Student: What is the target, and where does the binder sit?

Tutor: It is an Acinetobacter protein containing a spore coat protein U/FanG domain. The binder, a nanobody, sits against several strands and adjoining loops. All structures and outcomes here are computed, and none has been checked by experiment.

Student: Here is the target: MKLRIATLFGVVMLSVALSHADSIANTFNVSITVKESCDIRTLTATDIDFGTVTQAAQNAYNSGQLNVACTSGTSYAIALQSSRKMVNIADPTVQVPYTLFQDSNYSKVWGSDSGTGLSQIGTGETQMIKIWGKVDAQDTAVPAGQYLDTVTAIVTY

And the starting binder: EVQLVESGGGLVQPGGSLRLSCAASGGTIYDTVNGWFRQAPGKEREFVAAIRASGGVTAYADSVKGRFTISADNSKNTAYLQMNSLKPEDTAVYYCAKDKDFKYADWGQGTLVTVSS

Backbone model:
């Protein structure tokens, strides 16, 4: 087998100060670094709760956040997969559409695949990434009730 | 096919500055991640800095934070690495890279930076 990997460096220092002994010991490290490009266990998200709104009165806005950790320099994208419709918990035929955005100006839609999702660069630490949500006023002209959707965040790297 | 050409390397004294350029052709750097990596003799290639040109998002290795600044000029299709407060340990061949499908797939030929008295 040809060695194609950099030499393992090891220092396990066992320095024995042998007064009047005839032996000398020296040590070296053997180490390996195993790194994850992105740690899926740190992908967490907050809810986005638009709160209570009056039917058709005003646009509703709110934000949530994702926490993602990828190794420094790792290019990655986050897709948010959902139907983009909150469904009435008592009547699934009644829905409120919503839009998710990549920016605080609500100008770049957050898509459901890696090509239309948010592109990012890992820093080696947890990155807090905001998600901006919007519900158009006219879309709240629906029966009173609670409306809910579940969003799946997928990190591609 | 995207081609990347680095320039701006050279010999500089400790504490000095250099600006590296990575000019791209055959494709735009807009909406891509452009990275700088370096490799000293006998060492593994290591990440230095990266930028997503369209949004200005940057990342830096801990060893260069506060000393190096990455930027992009979309009109010139070029990424830059401003290296300040250079140290002998910054001596390396510096490579520009561009991602494709979330992997750094396009690489330049490298430019040598030597920091010594």
């Amino acid at each position: 087998m040809k060695l194609r990997i950099a030499t393992l460096f090891g220092v396990v220092m066992l320095s024995v100060a042998l007064s009047h002994a005839d032996s000398i010991a020296n040590t070296f490290n053997v180490s390996i670094t195993v790194k994850e490009s992105c740690d899926i266990r740190t992908l967490t998200a907050t809810d986005i709760d638009f709160g209570t709104v009056t039917q058709a009165a005003q646009n509703a806005y709110n934000s949530g956040q994702l926490n993602v950790a990828c190794t420094s320099g790792t290019s990655y994208a986050i897709a948010l997969q959902s139907s983009r419709k909150m469904v009435n918990i008592a009547d699934p035929t009644v829905q409120v559409p919503y839009t998710l955005f990549q920016d605080s100006n609500y100008s770049k839609v957050w898509g459901s695949d890696s090509g239309t999702g948010l592109s990012q660069i890992g820093t080696g630490e947890t990155q807090m990434i905001k998600i901006w949500g919007k519900v158009d006023a006219q879309d709240t002209a629906v029966p009173a009730g609670q409306y809910l959707d579940t969003v799946t965040a997928i990190v591609t790297y | 096919e995207v081609q990347l050409v680095e320039s701006g390397g050279g010999l500089v004294q400790p504490g000095g500055s250099l600006r590296l350029s990575c000019a791209a052709s055959g494709g735009t750097i807009y909406d891509t991640v452009n990275g700088w990596f370096r490799q000293a003799p006998g060492k593994e290639r290591e990440f230095v800095a990266a930028i997503r040109a369209s949004g200005g998002v940057t990342a830096y290795a801990d060893s260069v934070k506060g000393r190096f600044t990455i930027s992009a000029d979309n009109s010139k299709n070029t990424a830059y690495l401003q290296m300040n407060s250079l140290k002998p340990e910054d001596t390396a061949v510096y490579y520009c890279a561009k991602d494709k499908d979330f992997k750094y797939a396009d690489w330049g030929q490298g430019t040598l930076v030597t920091v010594s008295s």

Tutor: We number sequentially along each chain, without an antibody scheme. Every swap is in the binder, and each step is compared with the baseline, the best design so far.

Student: A colleague thinks F to Q at position 102 weakens binding. Is that true?

Tutor: No, predicted binding is stronger, so this becomes the baseline. In CDR3, F102 lies against target Y76, A77, S114, T156 and Y157. Glutamine gives up S114 and T156 but reaches S75, perhaps because a flexible, polar side chain suits this hydroxyl-rich patch. Binder R52 also gains a hydrogen bond to the backbone of target S119, and binder V57 meets target Q120.

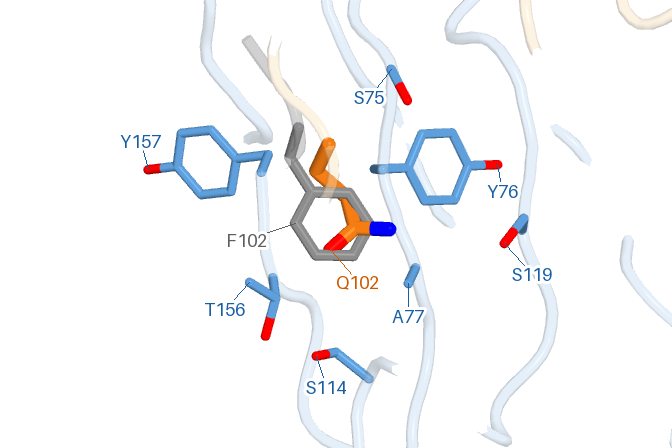
F to Q at position 102 near target S75, Y76, A77 and Y157, with the old side chain gray, the new one orange and target residues blue. Dashes in these pictures mark polar contacts in a single prediction; the text follows the consensus of the predictions, so the two can differ.

Student: Could I to V at position 51, V to I at 57 and Y to E at 104 tighten the hold?

Tutor: No, the predicted hold is far looser, with no reliable pose. In CDR2, I51 grazes target I121 and V57 touches target Q120. In CDR3, Y104 hydrogen-bonds to the backbone of target G73. Glutamate cannot normally donate that bond, which may matter, but the swaps are not separated.

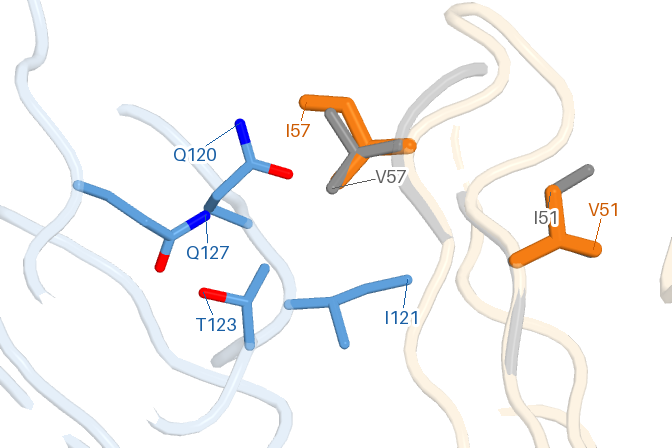
V to I at position 57 and I to V at 51, laid onto the baseline pose near target Q120 and I121.

Student: Is binding better after D to T at position 31 and V to P at 33, or not?

Tutor: It is predicted to be far worse, and the placement is uncertain. In CDR1, D31 forms a salt bridge with target K108, while V33 rests on target I121. Neutral threonine cannot keep that charge pairing, a plausible cost.

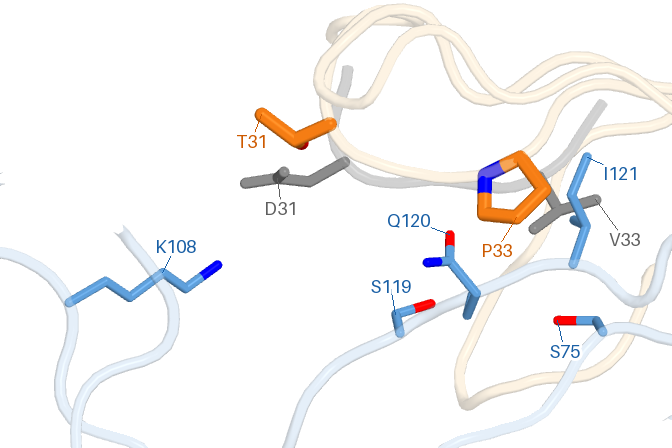
V to P at position 33 and D to T at 31, with target S75, K108 and I121.

Student: Is the variant with V to P at position 33, R to I at 52 and G to S at 55 predicted to bind more strongly?

Tutor: Yes, and all three carry forward. P33 keeps target I121 and adds S75. In CDR2, I52 gives up arginine's hydrogen bond but lies against target S119, Q120 and I121, and removes a positive charge near target K108. S55 makes no lasting contact. Binder A59 gains target I121 and binder Q102 gains T156, while binder Y60 loses its backbone bond to target S72. Less repulsion and better packing may explain the gain. Proline's acceptability here also casts suspicion on the earlier loss of D31.

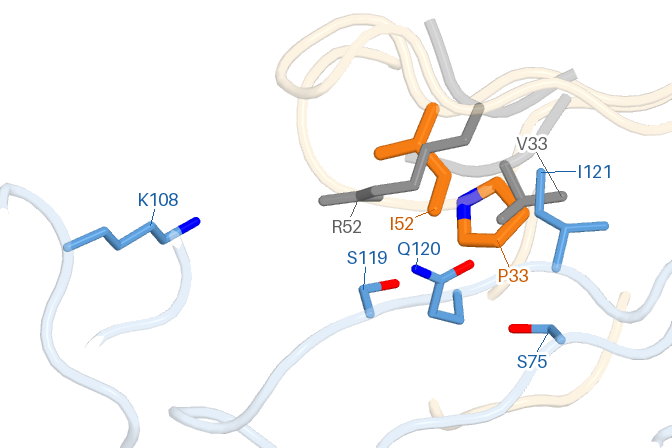
R to I at position 52 and V to P at 33, with target S75, K108, S119, Q120 and I121.

Student: Give a verdict on V to E at position 57 with A to V at 59: tighter, looser or the same?

Tutor: Far looser in the prediction, which finds no dependable pose. Both original CDR2 residues touch target I121. A charge beside that hydrophobic side chain could be costly, though this step cannot tell the swaps apart.

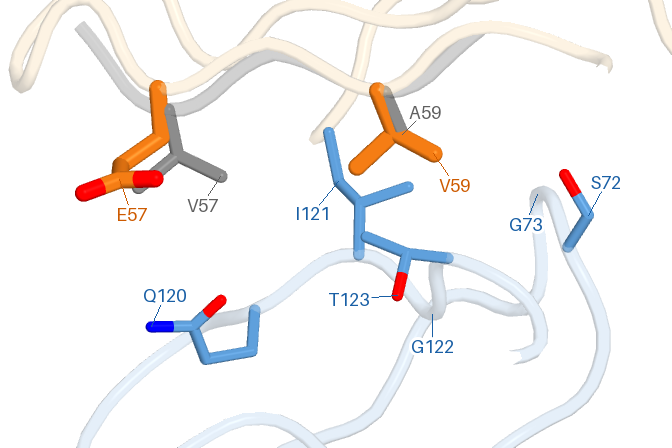
A to V at position 59 and V to E at 57, laid onto the baseline pose near target Q120, I121 and T123.

Student: My colleague expects poorer binding from P to G at position 33, I to L at 52 and Y to L at 104. Do you agree?

Tutor: Yes, predicted binding is far poorer, without a trustworthy pose. Glycine removes the ring lying on target S75 and I121, L52 reshapes the side chain covering target S119 to I121, and L104 cannot make the bond to target G73. Any of these could contribute.

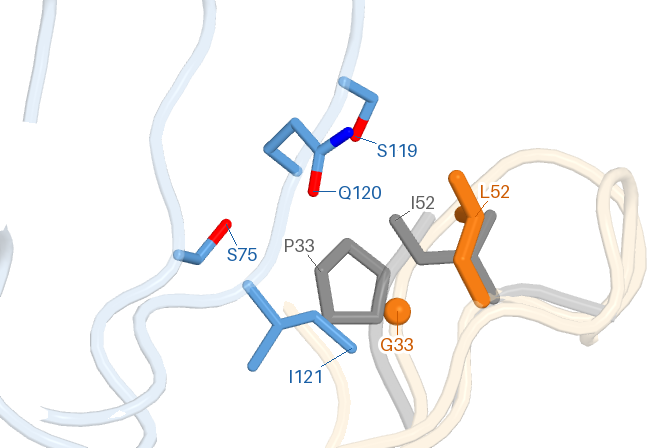
I to L at position 52 and P to G at 33, laid onto the baseline pose near target S75, S119 and I121.

Student: Could Y to M at position 104 alone give a tighter hold?

Tutor: No, the modelled hold is far looser and the pose becomes unreliable. Methionine has neither the ring nor the hydroxyl that bonds to the backbone of target G73. This isolated swap suggests that tyrosine is an anchor.

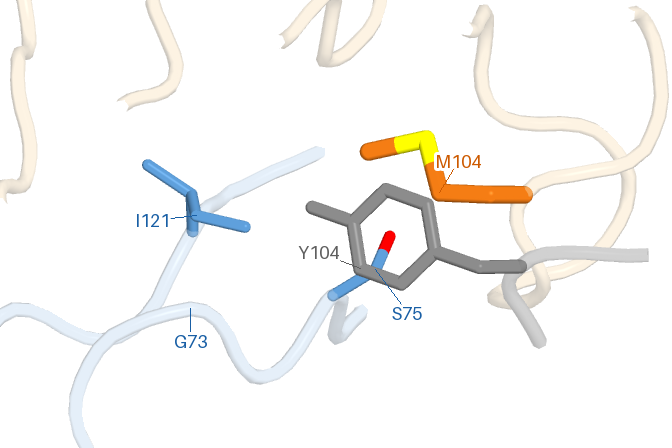
Y to M at position 104, with target G73, S75 and I121.

Student: Does binding improve with I to T at position 52, Q to Y at 102 and Y to S at 104?

Tutor: No, it is computed to be much worse, with no settled placement. Threonine offers less hydrophobic surface to target I121, and Y102 puts a ring back beside target Y76. Serine has a hydroxyl, but is probably too short to reach target G73.

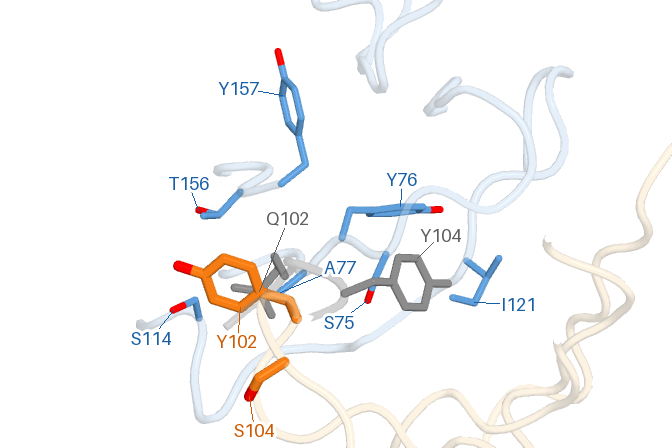
Q to Y at position 102 and Y to S at 104, with target S75, Y76, A77 and Y157.

Student: Are A to Y at position 50, Q to Y at 102 and Y to H at 104 predicted to strengthen binding?

Tutor: No, it appears far weaker, and no convincing pose emerges. A50, in CDR2, sits against target I121, where tyrosine may not fit. Histidine can donate a hydrogen bond but has less reach than Y104. With Q102 also replaced, the cause stays open.

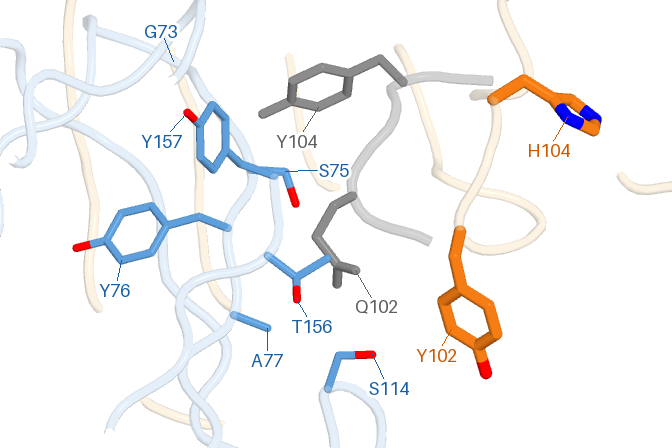
Q to Y at position 102 and Y to H at 104, laid onto the baseline pose near target G73, Y76 and Y157.

Student: Your verdict on A to Y at position 59?

Tutor: Much looser, as predicted binding goes, with the pose in doubt. Alanine fits against target I121, and a large aromatic ring probably overfills that space.

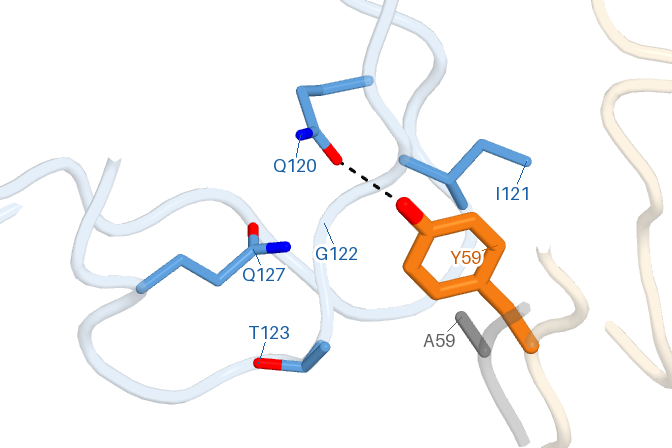
A to Y at position 59, with target I121, G122 and T123.

Student: My colleague suspects that P to V at position 33, S to Y at 55 and Q to Y at 102 weaken binding. Do they?

Tutor: Yes, greatly, in the prediction. V33 keeps target S75 and I121. Y55 gains hydrogen bonds to the target's Q102, K108 and G117 backbone, and lies against its L118 and S119. Binder Y102 loses target S75 and picks up M1. These contacts do not explain so large a drop; added contacts need not mean a better interface.

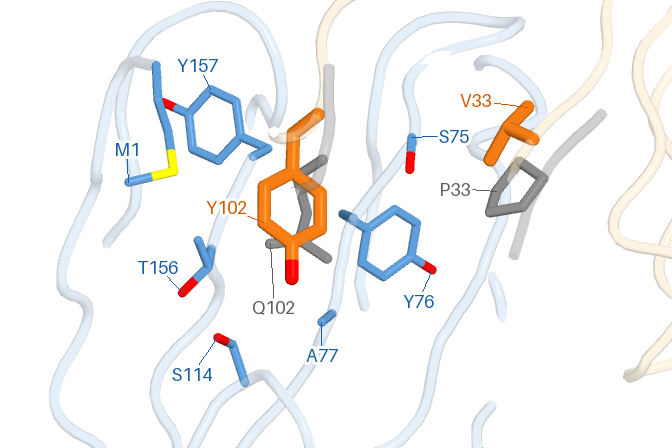
Q to Y at position 102 and P to V at 33, with target M1, S75, Y76 and Y157.

Student: Could I to T at position 52, V to L at 57 and Y to A at 104 firm up the hold?

Tutor: No, the expected hold is far looser, with no credible pose. The first two alter side chains resting on target I121, and alanine removes the bond to target G73. Losing Y104 may be enough, judging by the methionine variant.

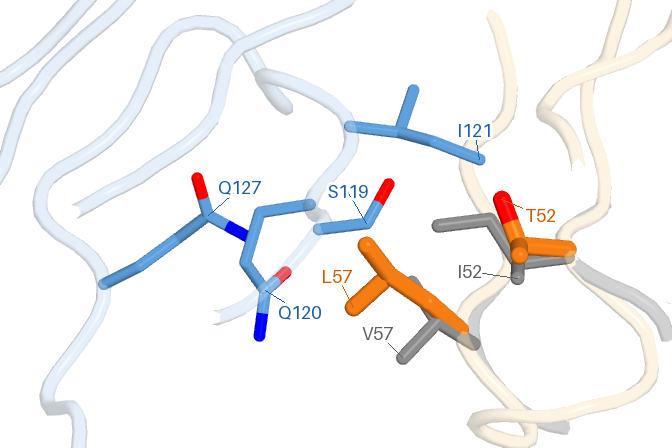
I to T at position 52 and V to L at 57, laid onto the baseline pose near target S119, Q120 and I121.

Student: Is binding better after A to V at position 50, or not?

Tutor: It is predicted to be worse. Valine still touches target I121, but binder A59 loses it, while binder Y60 regains its backbone bond to target S72. The extra bulk seems to disturb the fit around I121.

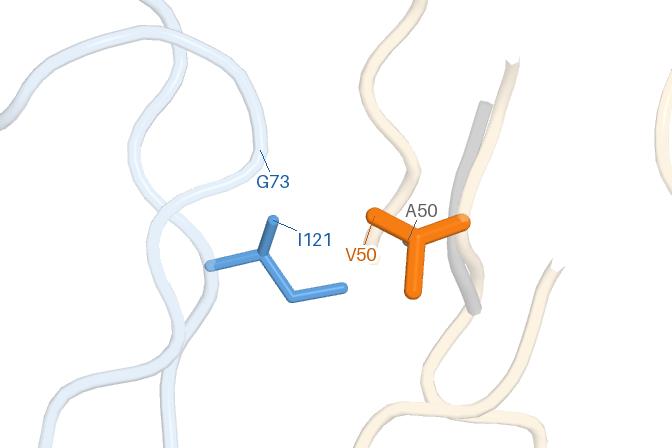
A to V at position 50, with target G73 and I121.

Student: Do I to K at position 52, Q to F at 102 and K to R at 103 give stronger predicted binding?

Tutor: No, it appears far weaker. K52 hydrogen-bonds to target S119 but leaves Q120 and I121. F102 trades target S75 and Y157 for S114, and R103 loses lysine's faint touch on Y157. Binder A59 moves from target I121 to S72. Binder S55 and Y60 gain hydrogen bonds, which apparently cannot offset the lost packing.

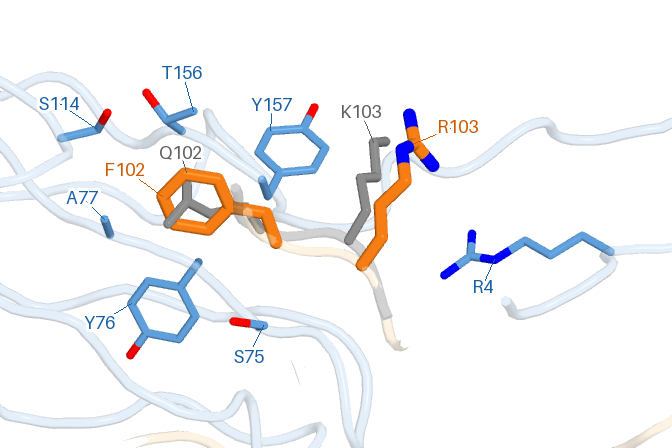
Q to F at position 102 and K to R at 103, with target Y76, A77, S114 and Y157.

Student: Tighter, looser or the same with I to V at position 51, I to L at 52 and D to E at 99?

Tutor: Looser, the prediction says, and the pose shifts. V51 and L52 only brush target I121. In CDR3, D99 hydrogen-bonds to target S75, whereas the longer glutamate merely skims it. Binder Q102 loses target S75, Y76 and A77, despite new contacts from binder V57 and Y104. Even conservative swaps can together upset a fit.

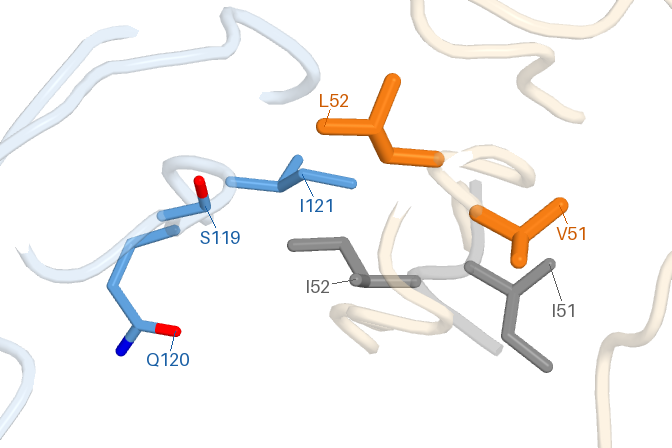
I to L at position 52 and I to V at 51, with target S119, Q120 and I121.

Student: My colleague thinks D to S at position 99 with D to N at 101 binds more poorly. Is that so?

Tutor: No, predicted binding is stronger, and both join the baseline. Serine keeps the hydrogen bond to target S75 with less packing, and neither residue at 101 has a stable contact. Shedding negative charge may help, but the contacts do not show why.

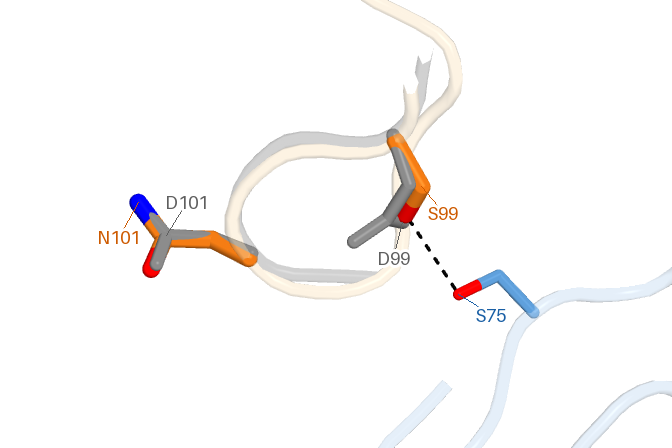
D to S at position 99 and D to N at 101, with target S75.

Student: Could S to R at position 99 tighten the hold?

Tutor: No, the computed hold is far looser, and no reliable pose remains. Serine bonds to target S75 at short range, where long, charged arginine probably lacks room.

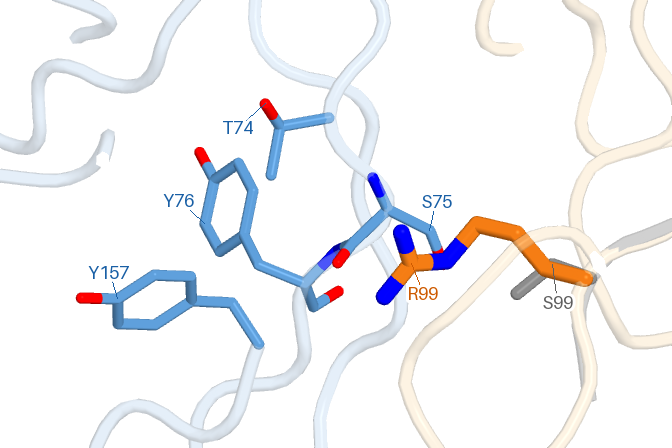
S to R at position 99, laid onto the baseline pose near target T74, S75 and Y76.

Student: Is binding better after Y to S at position 30, N to T at 34 and A to V at 59?

Tutor: Yes, it is predicted to be better, and all three are kept. Positions 30 and 34, in CDR1, make no lasting contact before or after. V59 keeps target I121 and adds T123. Binder D31 gains a backbone hydrogen bond to target S119, while binder V57 loses target Q120 and I121. Valine may fill space that tyrosine overfills, though its contribution is not isolated. This also points to E57 as the likelier problem in the earlier pair.

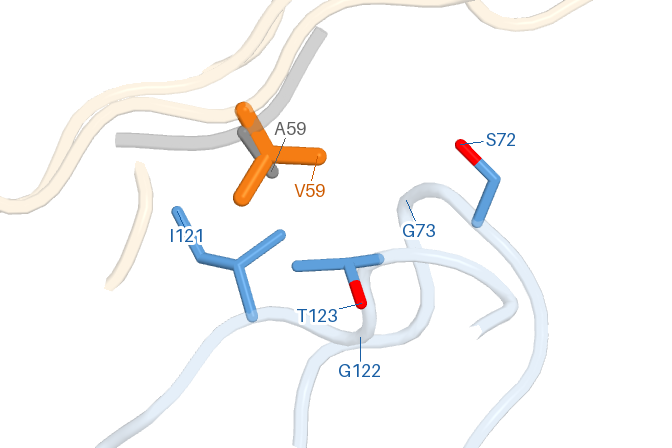
A to V at position 59, with target I121, G122 and T123.

Student: Which design comes out best?

Tutor: That last one, with a confidently modelled interface and far better predicted binding than the start: EVQLVESGGGLVQPGGSLRLSCAASGGTISDTPTGWFRQAPGKEREFVAAIIASSGVTVYADSVKGRFTISADNSKNTAYLQMNSLKPEDTAVYYCAKSKNQKYADWGQGTLVTVSS

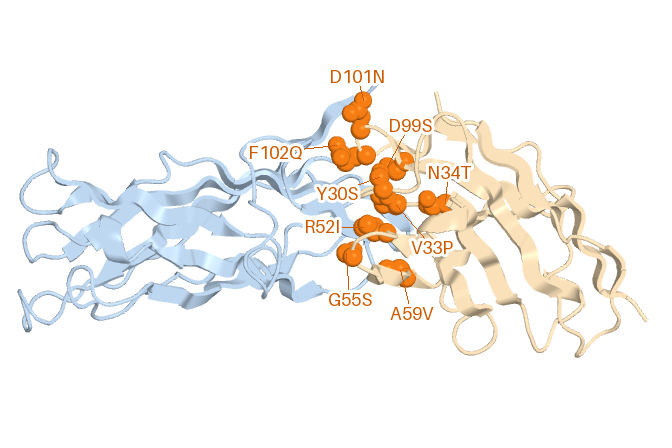
The final complex, with the target pale blue, the binder pale orange and side chains that differ from the start as orange spheres.

Student: So what does this target want from a binder?

Tutor: The predictions favor compact, nonpolar side chains around target I121, supplied by binder P33, A50, I52 and V59. Beside target S75 they favor a short hydrogen-bonding residue at 99, and glutamine over phenylalanine at 102, which also reaches target Y76, A77, T156 and Y157. They favor keeping binder Y104 for the backbone of target G73, and probably binder D31 for target K108. Framework F47 stays against target S72 and G73, though no step tests it.

They disfavor replacing Y104, enlarging A50, and placing tyrosine at 59 or arginine at 99. Positive charge at 52, negative charge at 57 and losing the charge at 31 also look unfavorable, though that evidence comes only from combined swaps.